# Designing an antibody Fv against Rad50

The starting design was an antibody Fv modelled against a largely helical surface of the DNA repair protein Rad50 from Arcobacteraceae. The target sequence may represent a single domain.

Target: MITIQMKLKDIIEKIMIPESKTFLNELDEMINNNTSTDDDLEAKKDMEYFLEELQTILKTIDNNQLNDKEAEEIYEKINFMLEMHHNEHLDNEI

Starting design: VH: EVQLVESGGGLVKPGGSLKLSCAASGFTFSDWPMSWVRQTPEKRLELVAHILSVLGAKYYPDTVKGRFTISRDNAKNTLYLQMSSLKSEDTAMYYCTRDSPEPDGLDYWGQGTTLTVSS VL: DIVMTQSHKFMSTSVGDRVSITCKASQDIGSDLAWYQQRPGQSPKLLIYSASSRQTGVPDRFTGSGSGTDFTFTISSVQAEDLAVYYCQQSYDVIGTFGGGTKLEIK

Predicted structure:
């Protein structure tokens, strides 16, 4: 039986964390090449906080600290964020 | 000038309900995890609710789970604590706190609002 | 829950003395420990995070050390304004639990 916690863990581990790390790597390359802006440095800090939040959620799933209602709310927010990102790629009028 | 200003405390009978508010200013509220911490008359501190910033995951100790609900309205820069089924042991000063993920700690505290649960 | 134990409820000292306050965790928490000061009539204030790092604006007479389960908070030369209750808190778990506090009394 697949629980909402298992669905949430899966989307965090397979989609959210890898995409966040890819974005961080791009920002780190800009910083190391001295092509970064103040906005890029702020974006890096924001993404580091988000990645830490994702890892906290994973830990609390493993520790049974996240109930079904709260897990579903988070899952819905993640899917909304992914739908917004997906729609940007499908938008024929960029 | 980070400021956190709690309100909504008062006297409530056992079994009653009360909602606390915390007005935040001086920082980008939506970027920060937030917590409620209470201090009993015996001066013991207890974190009673924690809410994450982006995804809004909520966490509670067993002492209040099922009775307290933390929430936030990022458009209004306001943190809330809905309390129900109140017990005499919930009598405390309640602080709104900002939880810093780096450095890890409660780096700003409000002045507190008092809840007294008494018949 | 991770239990944080401060074995001394009260400590008495004199201005200029060195004082150390201890905190023990019921499990290994790495360096995920904070120290707070609460002066009479005030809200708690973060002094030390990550076991040993001082928060901005905190005088260098306040130091923290330790890792794992045993942690120490030290005031190298106590000042009169250091009259307060000092709390440790683990930040390892999402619900960070506090020690019972140690009240420092200045003679």
């Amino acid at each position: 039986m697949i629980t909402i916690q298992m669905k949430l863990k899966d989307i965090i581990e397979k989609i959210m964390i890898p995409e966040s790390k890819t974005f961080l790597n791009e920002l780190d390359e800009m910083i190391n090449n001295n092509t970064s802006t103040d906005d890029d440095l702020e974006a890096k800090k924001d993404m580091e906080y988000f990645l830490e939040e994702l890892q906290t959620i994973l830990k609390t799933i493993d520790n049974n600290q996240l109930n079904d209602k709260e897990a579903e709310e988070i899952y819905e927010k993640i899917n909304f964020m992914l739908e917004m990102h997906h729609n940007e790629h499908l938008d024929n009028e960029i | 000038e980070v400021q956190l200003v709690e309100s909504g405390g008062g006297l409530v009978k056992p079994g009653g309900s009360l909602k606390l508010s915390c007005a935040a200013s001086g920082f980008t509220f939506s970027d920060w995890p937030m917590s409620w911490v209470r201090q009993t008359p015996e001066k013991r501190l207890e974190l009673v609710a924690h809410i994450l910033s982006v995804l809004g995951a909520k966490y509670y100790p067993d002492t209040v789970k099922g009775r307290f609900t933390i929430s936030r309205d990022n458009a209004k820069n306001t943190l809330y604590l809905q309390m129900s089924s109140l017990k005499s042991e919930d009598t405390a000063m309640y602080y709104c706190t900002r939880d810093s993920p780096e450095p890890d700690g409660l780096d700003y505290w409000g002045q507190g609002t008092t809840l007294t649960v008494s018949s | 829950d991770i239990v944080m134990t401060q074995s001394h409820k009260f400590m008495s000292t004199s201005v200029g003395d060195r004082v150390s306050i201890t905190c023990k965790a019921s499990q290994d928490i790495g360096s995920d420990l904070a120290w707070y000061q609460q002066r009479p009539g005030q809200s708690p204030k973060l002094l030390i995070y990550s076991a040993s790092s001082r928060q901005t604006g905190v005088p260098d007479r306040f130091t923290g050390s330790g890792s794992g389960t045993d942690f120490t908070f030290t005031i190298s030369s106590v000042q009169a304004e250091d009259l307060a209750v000092y709390y440790c808190q683990q930040s390892y778990d999402v619900i960070g639990t506090f020690g019972g506090g140690t009240k420092l009394e200045i003679k």

Heavy- and light-chain residues carry the prefixes H: and L:, while target residues have none. Numbering is sequential along each chain rather than following an antibody scheme.

CDR-H2 made most of the initial interface. H:L52, H:V54, H:L55 and H:A57 covered a hydrophobic patch formed by F50, I57, I74 and I78. The loop also hydrogen-bonded to E53 and K77, and H:Y59 rested on T60 and L66. On one flank, H:D31 lay near D46 and H:P101 met Y49. On the other, L:Y92, L:D93 and L:V94 reached K59, Q65 and T60, respectively.

All structures and binding effects described here were computed, and however plausible, they remain unmeasured. Each step was made from, and compared with, the best design up to that point, called the reference.

## Step 1: H:L52F/L:D93L

Predicted binding was much weaker with H:L52F/L:D93L. In the reference, H:L52 of CDR-H2 lay against E53 and I57, and L:D93 of CDR-L3 hydrogen-bonded to Q65. The mutant could not be placed reliably on the target. An oversized ring or the loss of a polar partner could have been responsible, but the pairing left their shares unresolved. Neither mutation was kept.

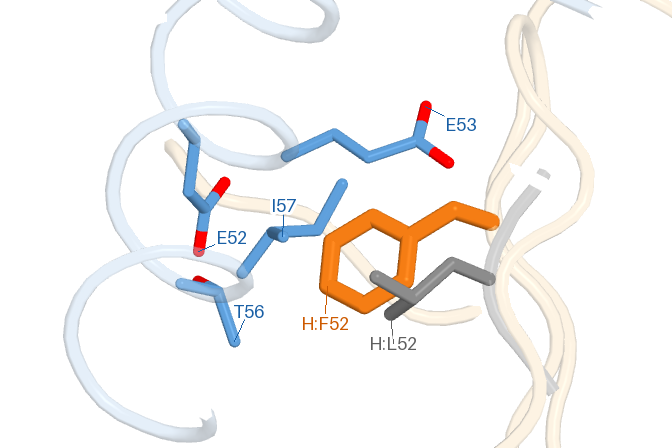
H:L52F is shown with target E52, E53, T56 and I57, with the old side chain in gray, the new one in orange and target residues in blue. Only one of the repeated predictions is pictured each time, with dashes for its possible hydrogen bonds; a bond that most other predictions lack is treated as absent in the text.

## Step 2: L:Y92R

The calculation disfavored L:Y92R. The CDR-L3 tyrosine had made a backbone hydrogen bond to K59, whereas the arginine variant gave no dependable binding geometry. A positive charge near the target's lysine may have been unwelcome, although there was no trustworthy model in which to check this. The tyrosine stayed.

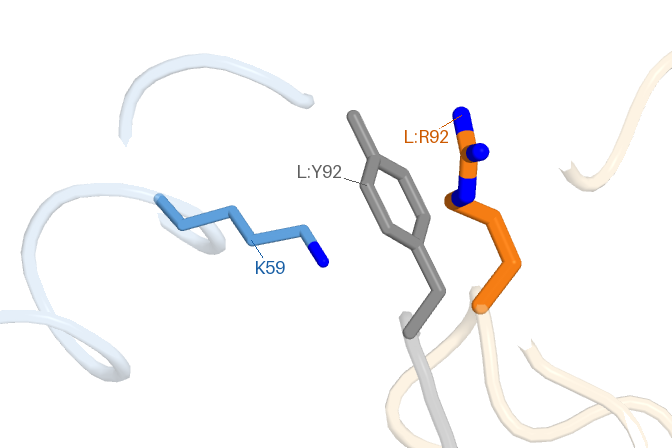
L:Y92R is shown beside target K59.

## Step 3: H:Y59M/L:V94L

Predicted affinity decreased sharply with H:Y59M/L:V94L. Both original residues had leaned on T60, with H:Y59 also hydrogen-bonding to it and touching L66. The mutant's position on the target was uncertain. Methionine lacks the tyrosine's ring and hydroxyl, and leucine needs more room than valine, so either change could have upset this shared site. The starting design remained the reference.

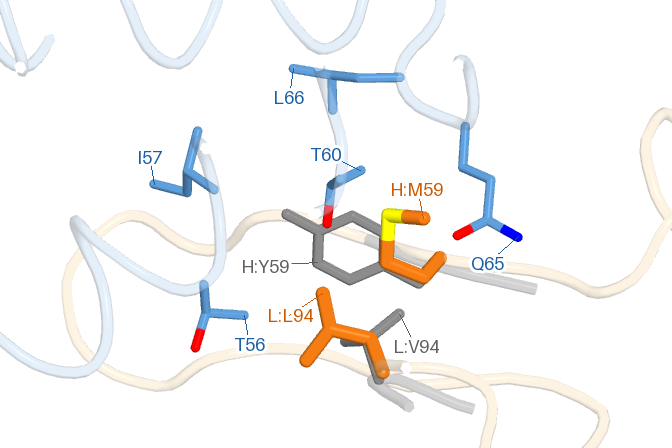
H:Y59M/L:V94L is shown with target T56, I57, T60, Q65 and L66.

## Step 4: H:K58R

H:K58R left predicted affinity essentially unchanged. The CDR-H2 lysine had only grazed L66 and E70. Arginine formed a salt bridge with E73, but H:A57 lost its packing against I57. The gain and loss may have cancelled, or the new ion pair may have been worth little. The mutation was not retained.

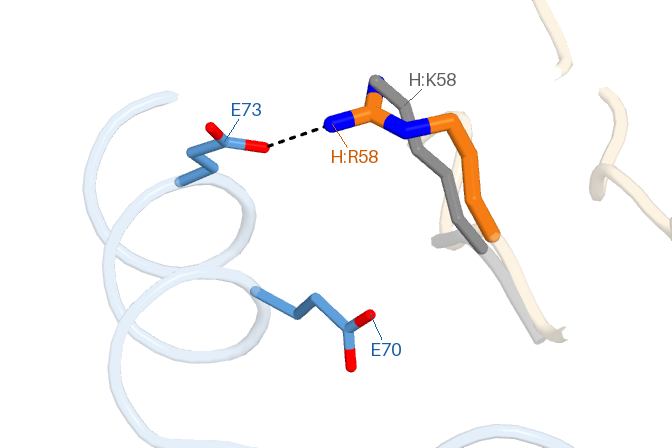
H:K58R is shown with target E70 and E73.

## Step 5: H:G56E

Predicted affinity increased with H:G56E. Glycine at this CDR-H2 position had made only glancing contact with E53 and K77. Glutamate lay along K77 and formed a salt bridge with it. The benefit probably came from giving that lysine both a surface to rest on and an opposite charge. This design became the reference.

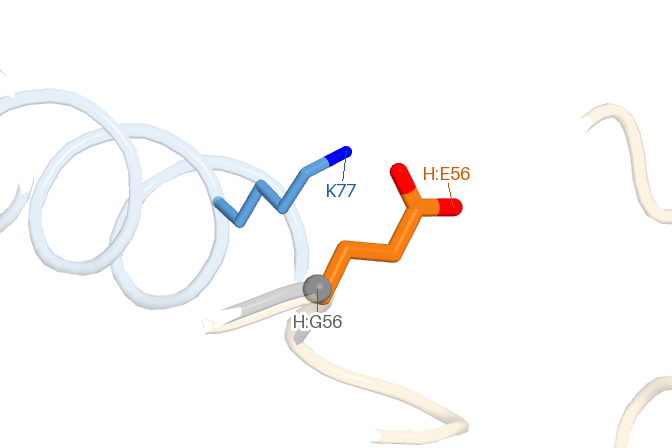
H:G56E is shown beside target K77.

## Step 6: H:D31K

The calculation strongly favored H:D31K. In CDR-H1, the aspartate had held a negative charge close to the acidic E42 and D46. Lysine formed salt bridges with both and also packed against D46. Turning repulsion into attraction at a single position was the likely reason for so large an effect. The mutation was carried forward alongside H:G56E.

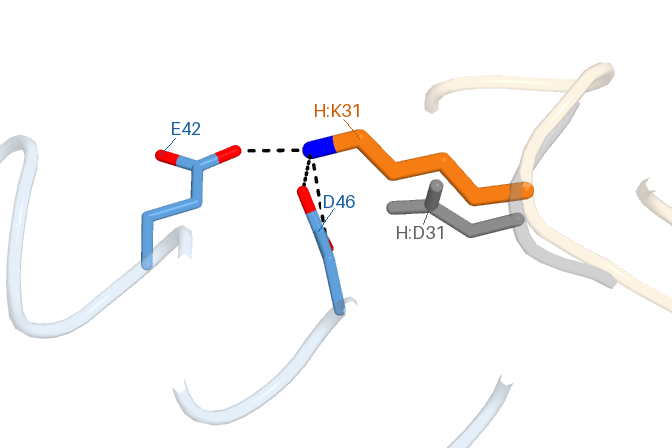
H:D31K is shown with target E42 and D46.

## Step 7: H:A57L

With H:A57L, predicted binding became far weaker. The alanine's methyl group had sat against the target's I57 and I74, and the leucine variant yielded no convincing model of the complex. Although the site was hydrophobic, it probably lacked the space for a larger side chain. Alanine was kept.

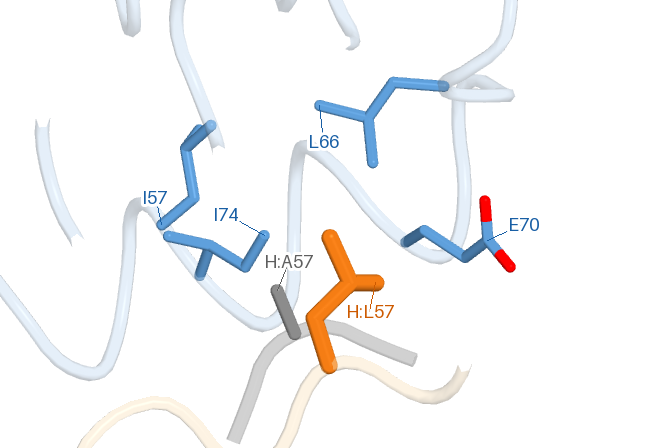
H:A57L is shown with target I57, L66, E70 and I74.

## Step 8: H:L52Y

H:L52Y brought a large decrease in predicted affinity. Tyrosine kept the leucine's contact with E53, but left I57 to pack on T56 and hydrogen-bond to it. The surrounding contacts shifted too. H:L55 gained packing on E53, and H:E56 and H:A57 gained backbone hydrogen bonds to it, while H:S53 lost its bonds to E53 and H:Y59 its bond to T60.

The ring seemed to have pushed CDR-H2 into a poorer fit, a reading consistent with the phenylalanine in step 1. The reference was unchanged.

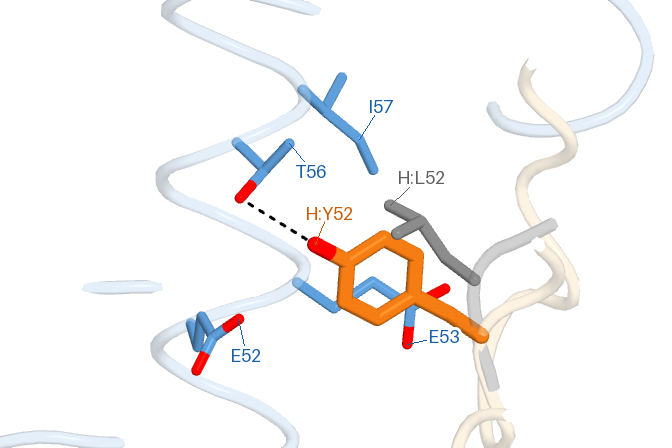
H:L52Y is shown with target E52, E53, T56 and I57.

## Step 9: H:E102D

The calculation was indifferent to H:E102D. The CDR-H3 glutamate had merely brushed Y49, and the shorter aspartate made no persistent contact with the target. With the charge preserved and only a marginal contact removed, there was apparently little at stake. Glutamate stayed.

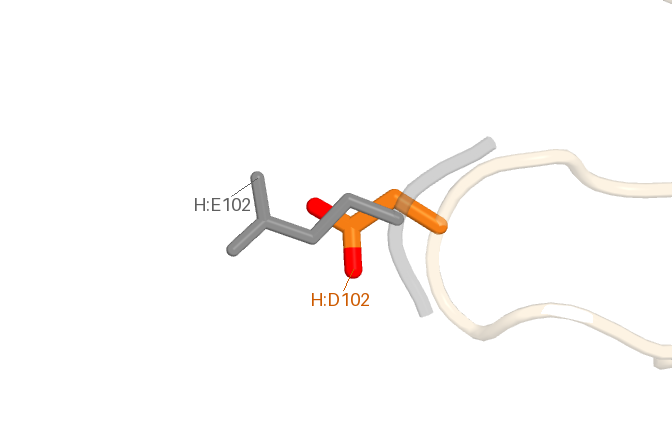
H:E102D is shown with no target residue close enough to be drawn.

## Step 10: H:K31N

Predicted binding was weaker after H:K31N. Asparagine hydrogen-bonded to D46, but gave up the lysine's packing there and its salt bridges to E42 and D46. H:L52 picked up a contact with T56. Together with step 6, this suggested that the positive charge was useful in itself, beyond removing the aspartate's repulsion. Lysine was retained.

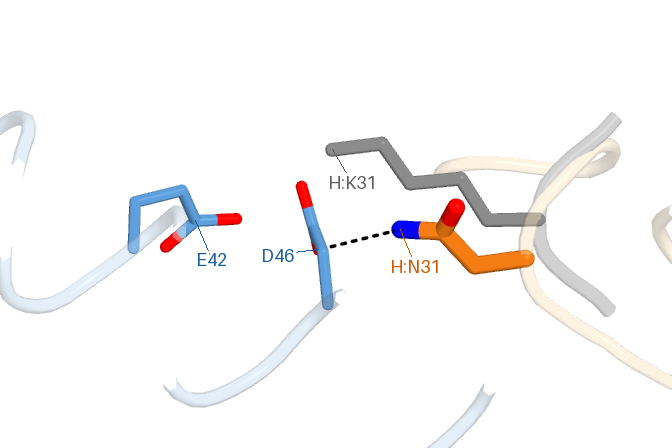
H:K31N is shown with target E42 and D46.

## Step 11: H:E56Y

H:E56Y was heavily disfavored by the calculation. Glutamate had rested against K77, whereas tyrosine only skimmed E53. H:L55 gained packing on K77, and the framework residue H:K65 lost a salt bridge with E70. The neutral ring offered K77 no countercharge and may also have disturbed the way the heavy chain sat. Glutamate remained in place.

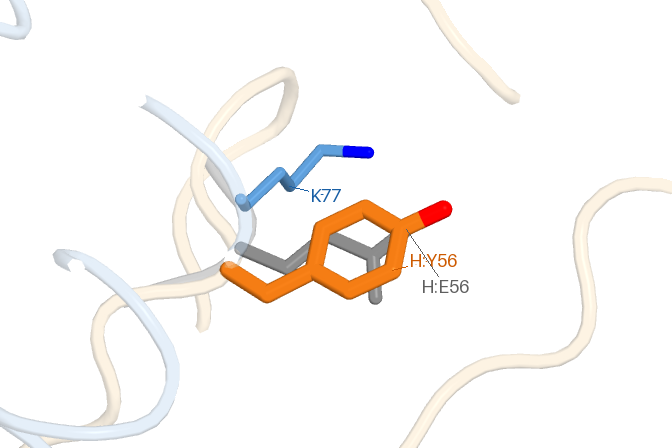
H:E56Y is shown beside target K77.

## Step 12: H:S53A/H:P103V

Predicted binding was stronger with H:S53A/H:P103V. In CDR-H2, alanine preserved the backbone hydrogen bond to E53 while giving up the one from the serine hydroxyl. In CDR-H3, neither proline nor valine held a lasting target contact, but the neighboring H:E102 gained a hydrogen bond to Y49.

Replacing proline may have let that loop adjust, though neither mutation was tested alone and neither could be given the credit. Both entered the new reference.

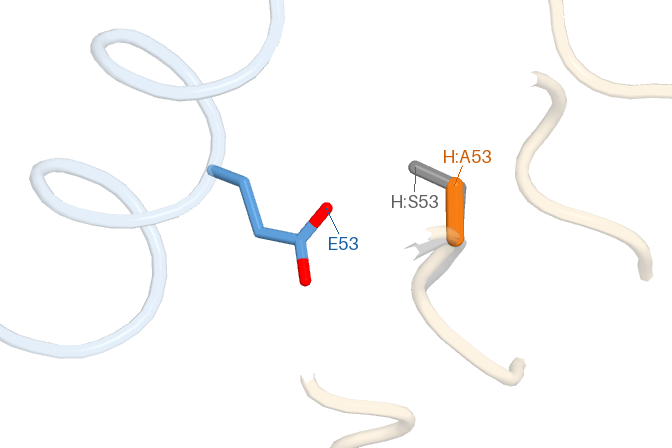
H:S53A is shown beside target E53.

## Step 13: L:D93Y

L:D93Y decreased predicted affinity substantially. The aspartate's hydrogen bond to Q65 gave way to tyrosine packing on N63. In the heavy chain, H:E56 lost its packing on K77, and H:K58 lost the salt bridge it made with E73 in this reference. As with the leucine in step 1, removing a small polar partner for Q65 may have unsettled the wider interface. The mutation was dropped.

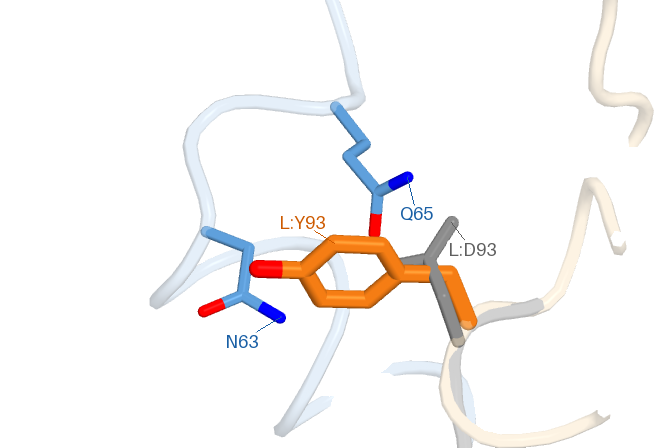
L:D93Y is shown with target N63 and Q65.

## Step 14: H:L55I

Predicted binding was much weaker with H:L55I. Leucine had spanned F50, I57, I74 and I78. Isoleucine kept F50, I57 and the backbone hydrogen bond to E53, but touched L54 in place of I74 and I78. L:V94 gained contact with T56, while the H:E56 packing on K77 and the salt bridges from H:K58 to E73 and H:K65 to E70 all disappeared.

Since the two side chains are isomers, shape was the likely cause: branching nearer the backbone seemed to loosen the hold on the helix bearing I74 and I78. Leucine was kept.

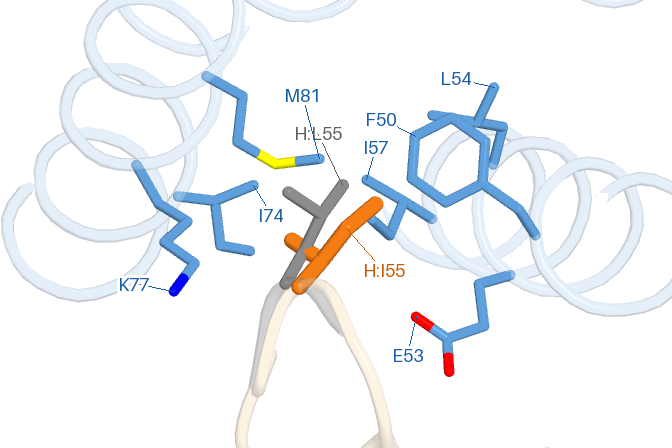
H:L55I is shown with target F50, E53, L54, I57, I74, K77 and M81.

## Step 15: H:Y59R

The calculation strongly disfavored H:Y59R. Arginine still packed on T60 and Q65, and it added a hydrogen bond to the Q65 backbone and a salt bridge with E70. However, the tyrosine's hydrogen bond to T60 and its contact with L66 were gone. H:L55 also came away from I74 and I78, and H:E56 stopped packing on K77. The new polar contacts apparently could not compensate for the poorer hydrophobic fit, and tyrosine stayed.

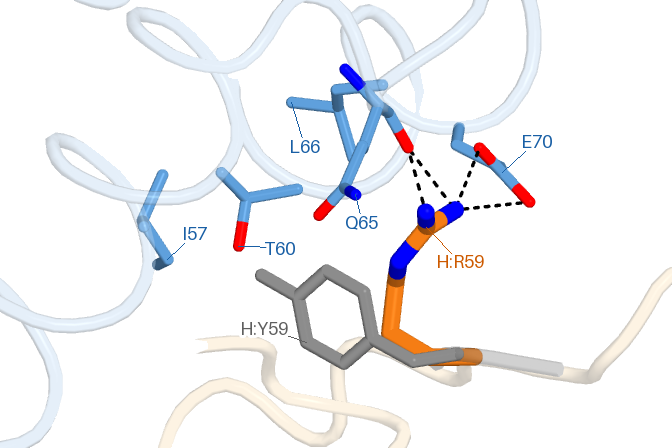
H:Y59R is shown with target I57, T60, Q65, L66 and E70.

## Step 16: H:V103L

H:V103L made no appreciable difference to predicted binding. Neither side chain engaged the target consistently, which probably explained the tolerance for extra bulk at this CDR-H3 position. Elsewhere, L:V94 gained packing on T56 and H:E56 lost its packing on K77. The reference kept valine.

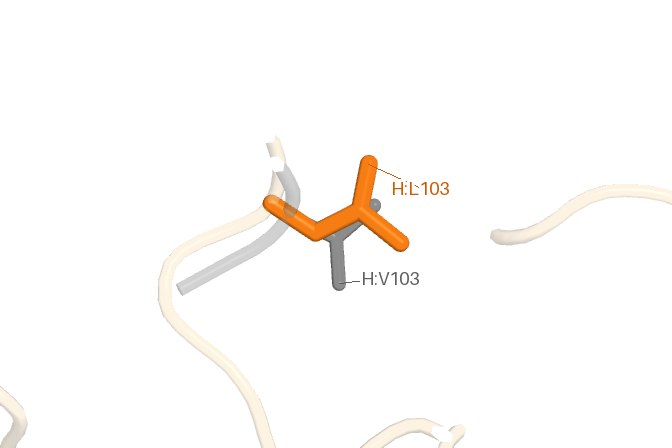
H:V103L is shown with no target residue near enough to be drawn.

## Step 17: H:P101I

Predicted affinity held about steady with H:P101I. Isoleucine packed against Y49 just as proline had. This part of CDR-H3 seemed able to meet the aromatic ring with either nonpolar side chain, without depending on proline's rigidity. The mutation was not carried forward.

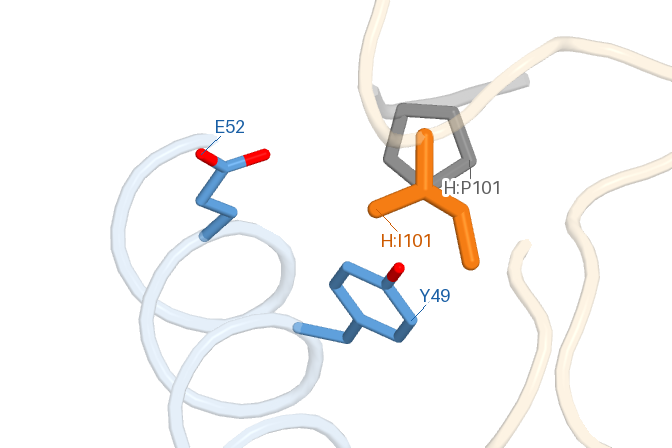
H:P101I is shown with target Y49 and E52.

## Step 18: H:L55V

Predicted affinity decreased with H:L55V. The shorter valine touched only I57, losing F50, I74, I78 and the backbone hydrogen bond to E53. The H:E56 packing on K77 and the H:K58 salt bridge with E73 were lost as well. Like isoleucine, valine seemed unable to match leucine's reach across the patch, though the contacts did not explain why it cost less. Leucine was retained.

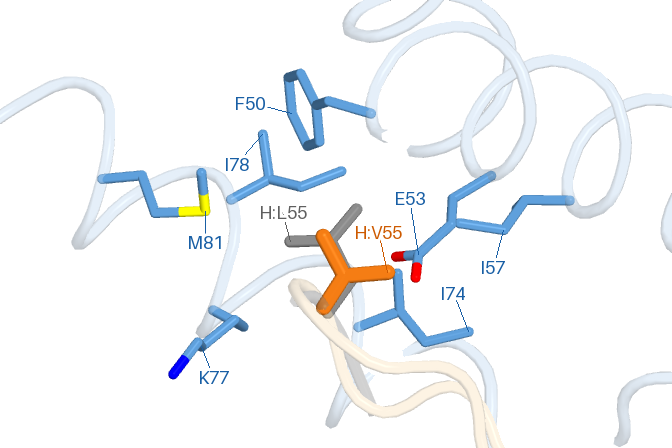
H:L55V is shown with target F50, E53, I57, I74, K77, I78 and M81.

## The final design

The best design was the reference established in step 12, carrying H:D31K/H:S53A/H:G56E/H:P103V and the original light chain. Its predicted binding was much stronger than that of the starting design, and its interface was modelled with confidence.

Final design: VH: EVQLVESGGGLVKPGGSLKLSCAASGFTFSKWPMSWVRQTPEKRLELVAHILAVLEAKYYPDTVKGRFTISRDNAKNTLYLQMSSLKSEDTAMYYCTRDSPEVDGLDYWGQGTTLTVSS VL: DIVMTQSHKFMSTSVGDRVSITCKASQDIGSDLAWYQQRPGQSPKLLIYSASSRQTGVPDRFTGSGSGTDFTFTISSVQAEDLAVYYCQQSYDVIGTFGGGTKLEIK

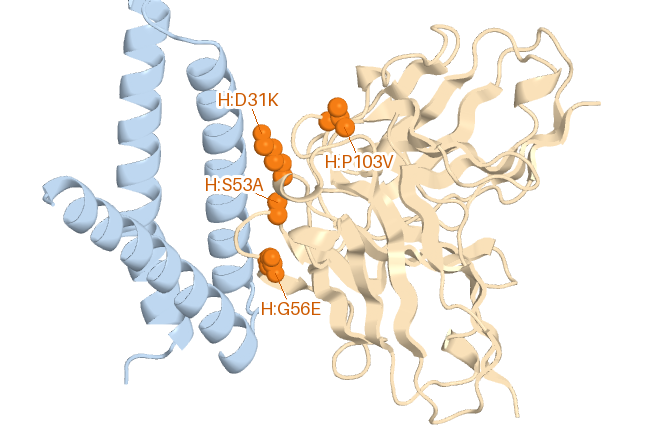
The whole final complex is shown with the target in pale blue, the binder in pale orange and the side chains that differ from the start as orange spheres.

## What this target wants from a binder

The predictions favored a closely fitted CDR-H2 on the hydrophobic patch of F50, I57, I74 and I78, with backbone hydrogen bonds to E53. That meant leucine at H:55, leucine rather than an aromatic ring at H:52, and a small alanine at H:57. Alongside the patch, the preferred residues were tyrosine at H:59 for T60 and L66, tyrosine at L:92 near K59, and aspartate at L:93 for Q65.

Around this core, the calculation rewarded complementary charge: lysine at H:31 facing E42 and D46, and glutamate at H:56 facing K77. Alanine at H:53 and valine at H:103 were supported only as a pair. H:58 and H:101 to H:103 tolerated the modest changes tried there.

The predictions argued against an acidic residue facing E42 and D46, extra bulk at H:52 or H:57, β-branching at H:55, and new polar contacts gained at the expense of core packing.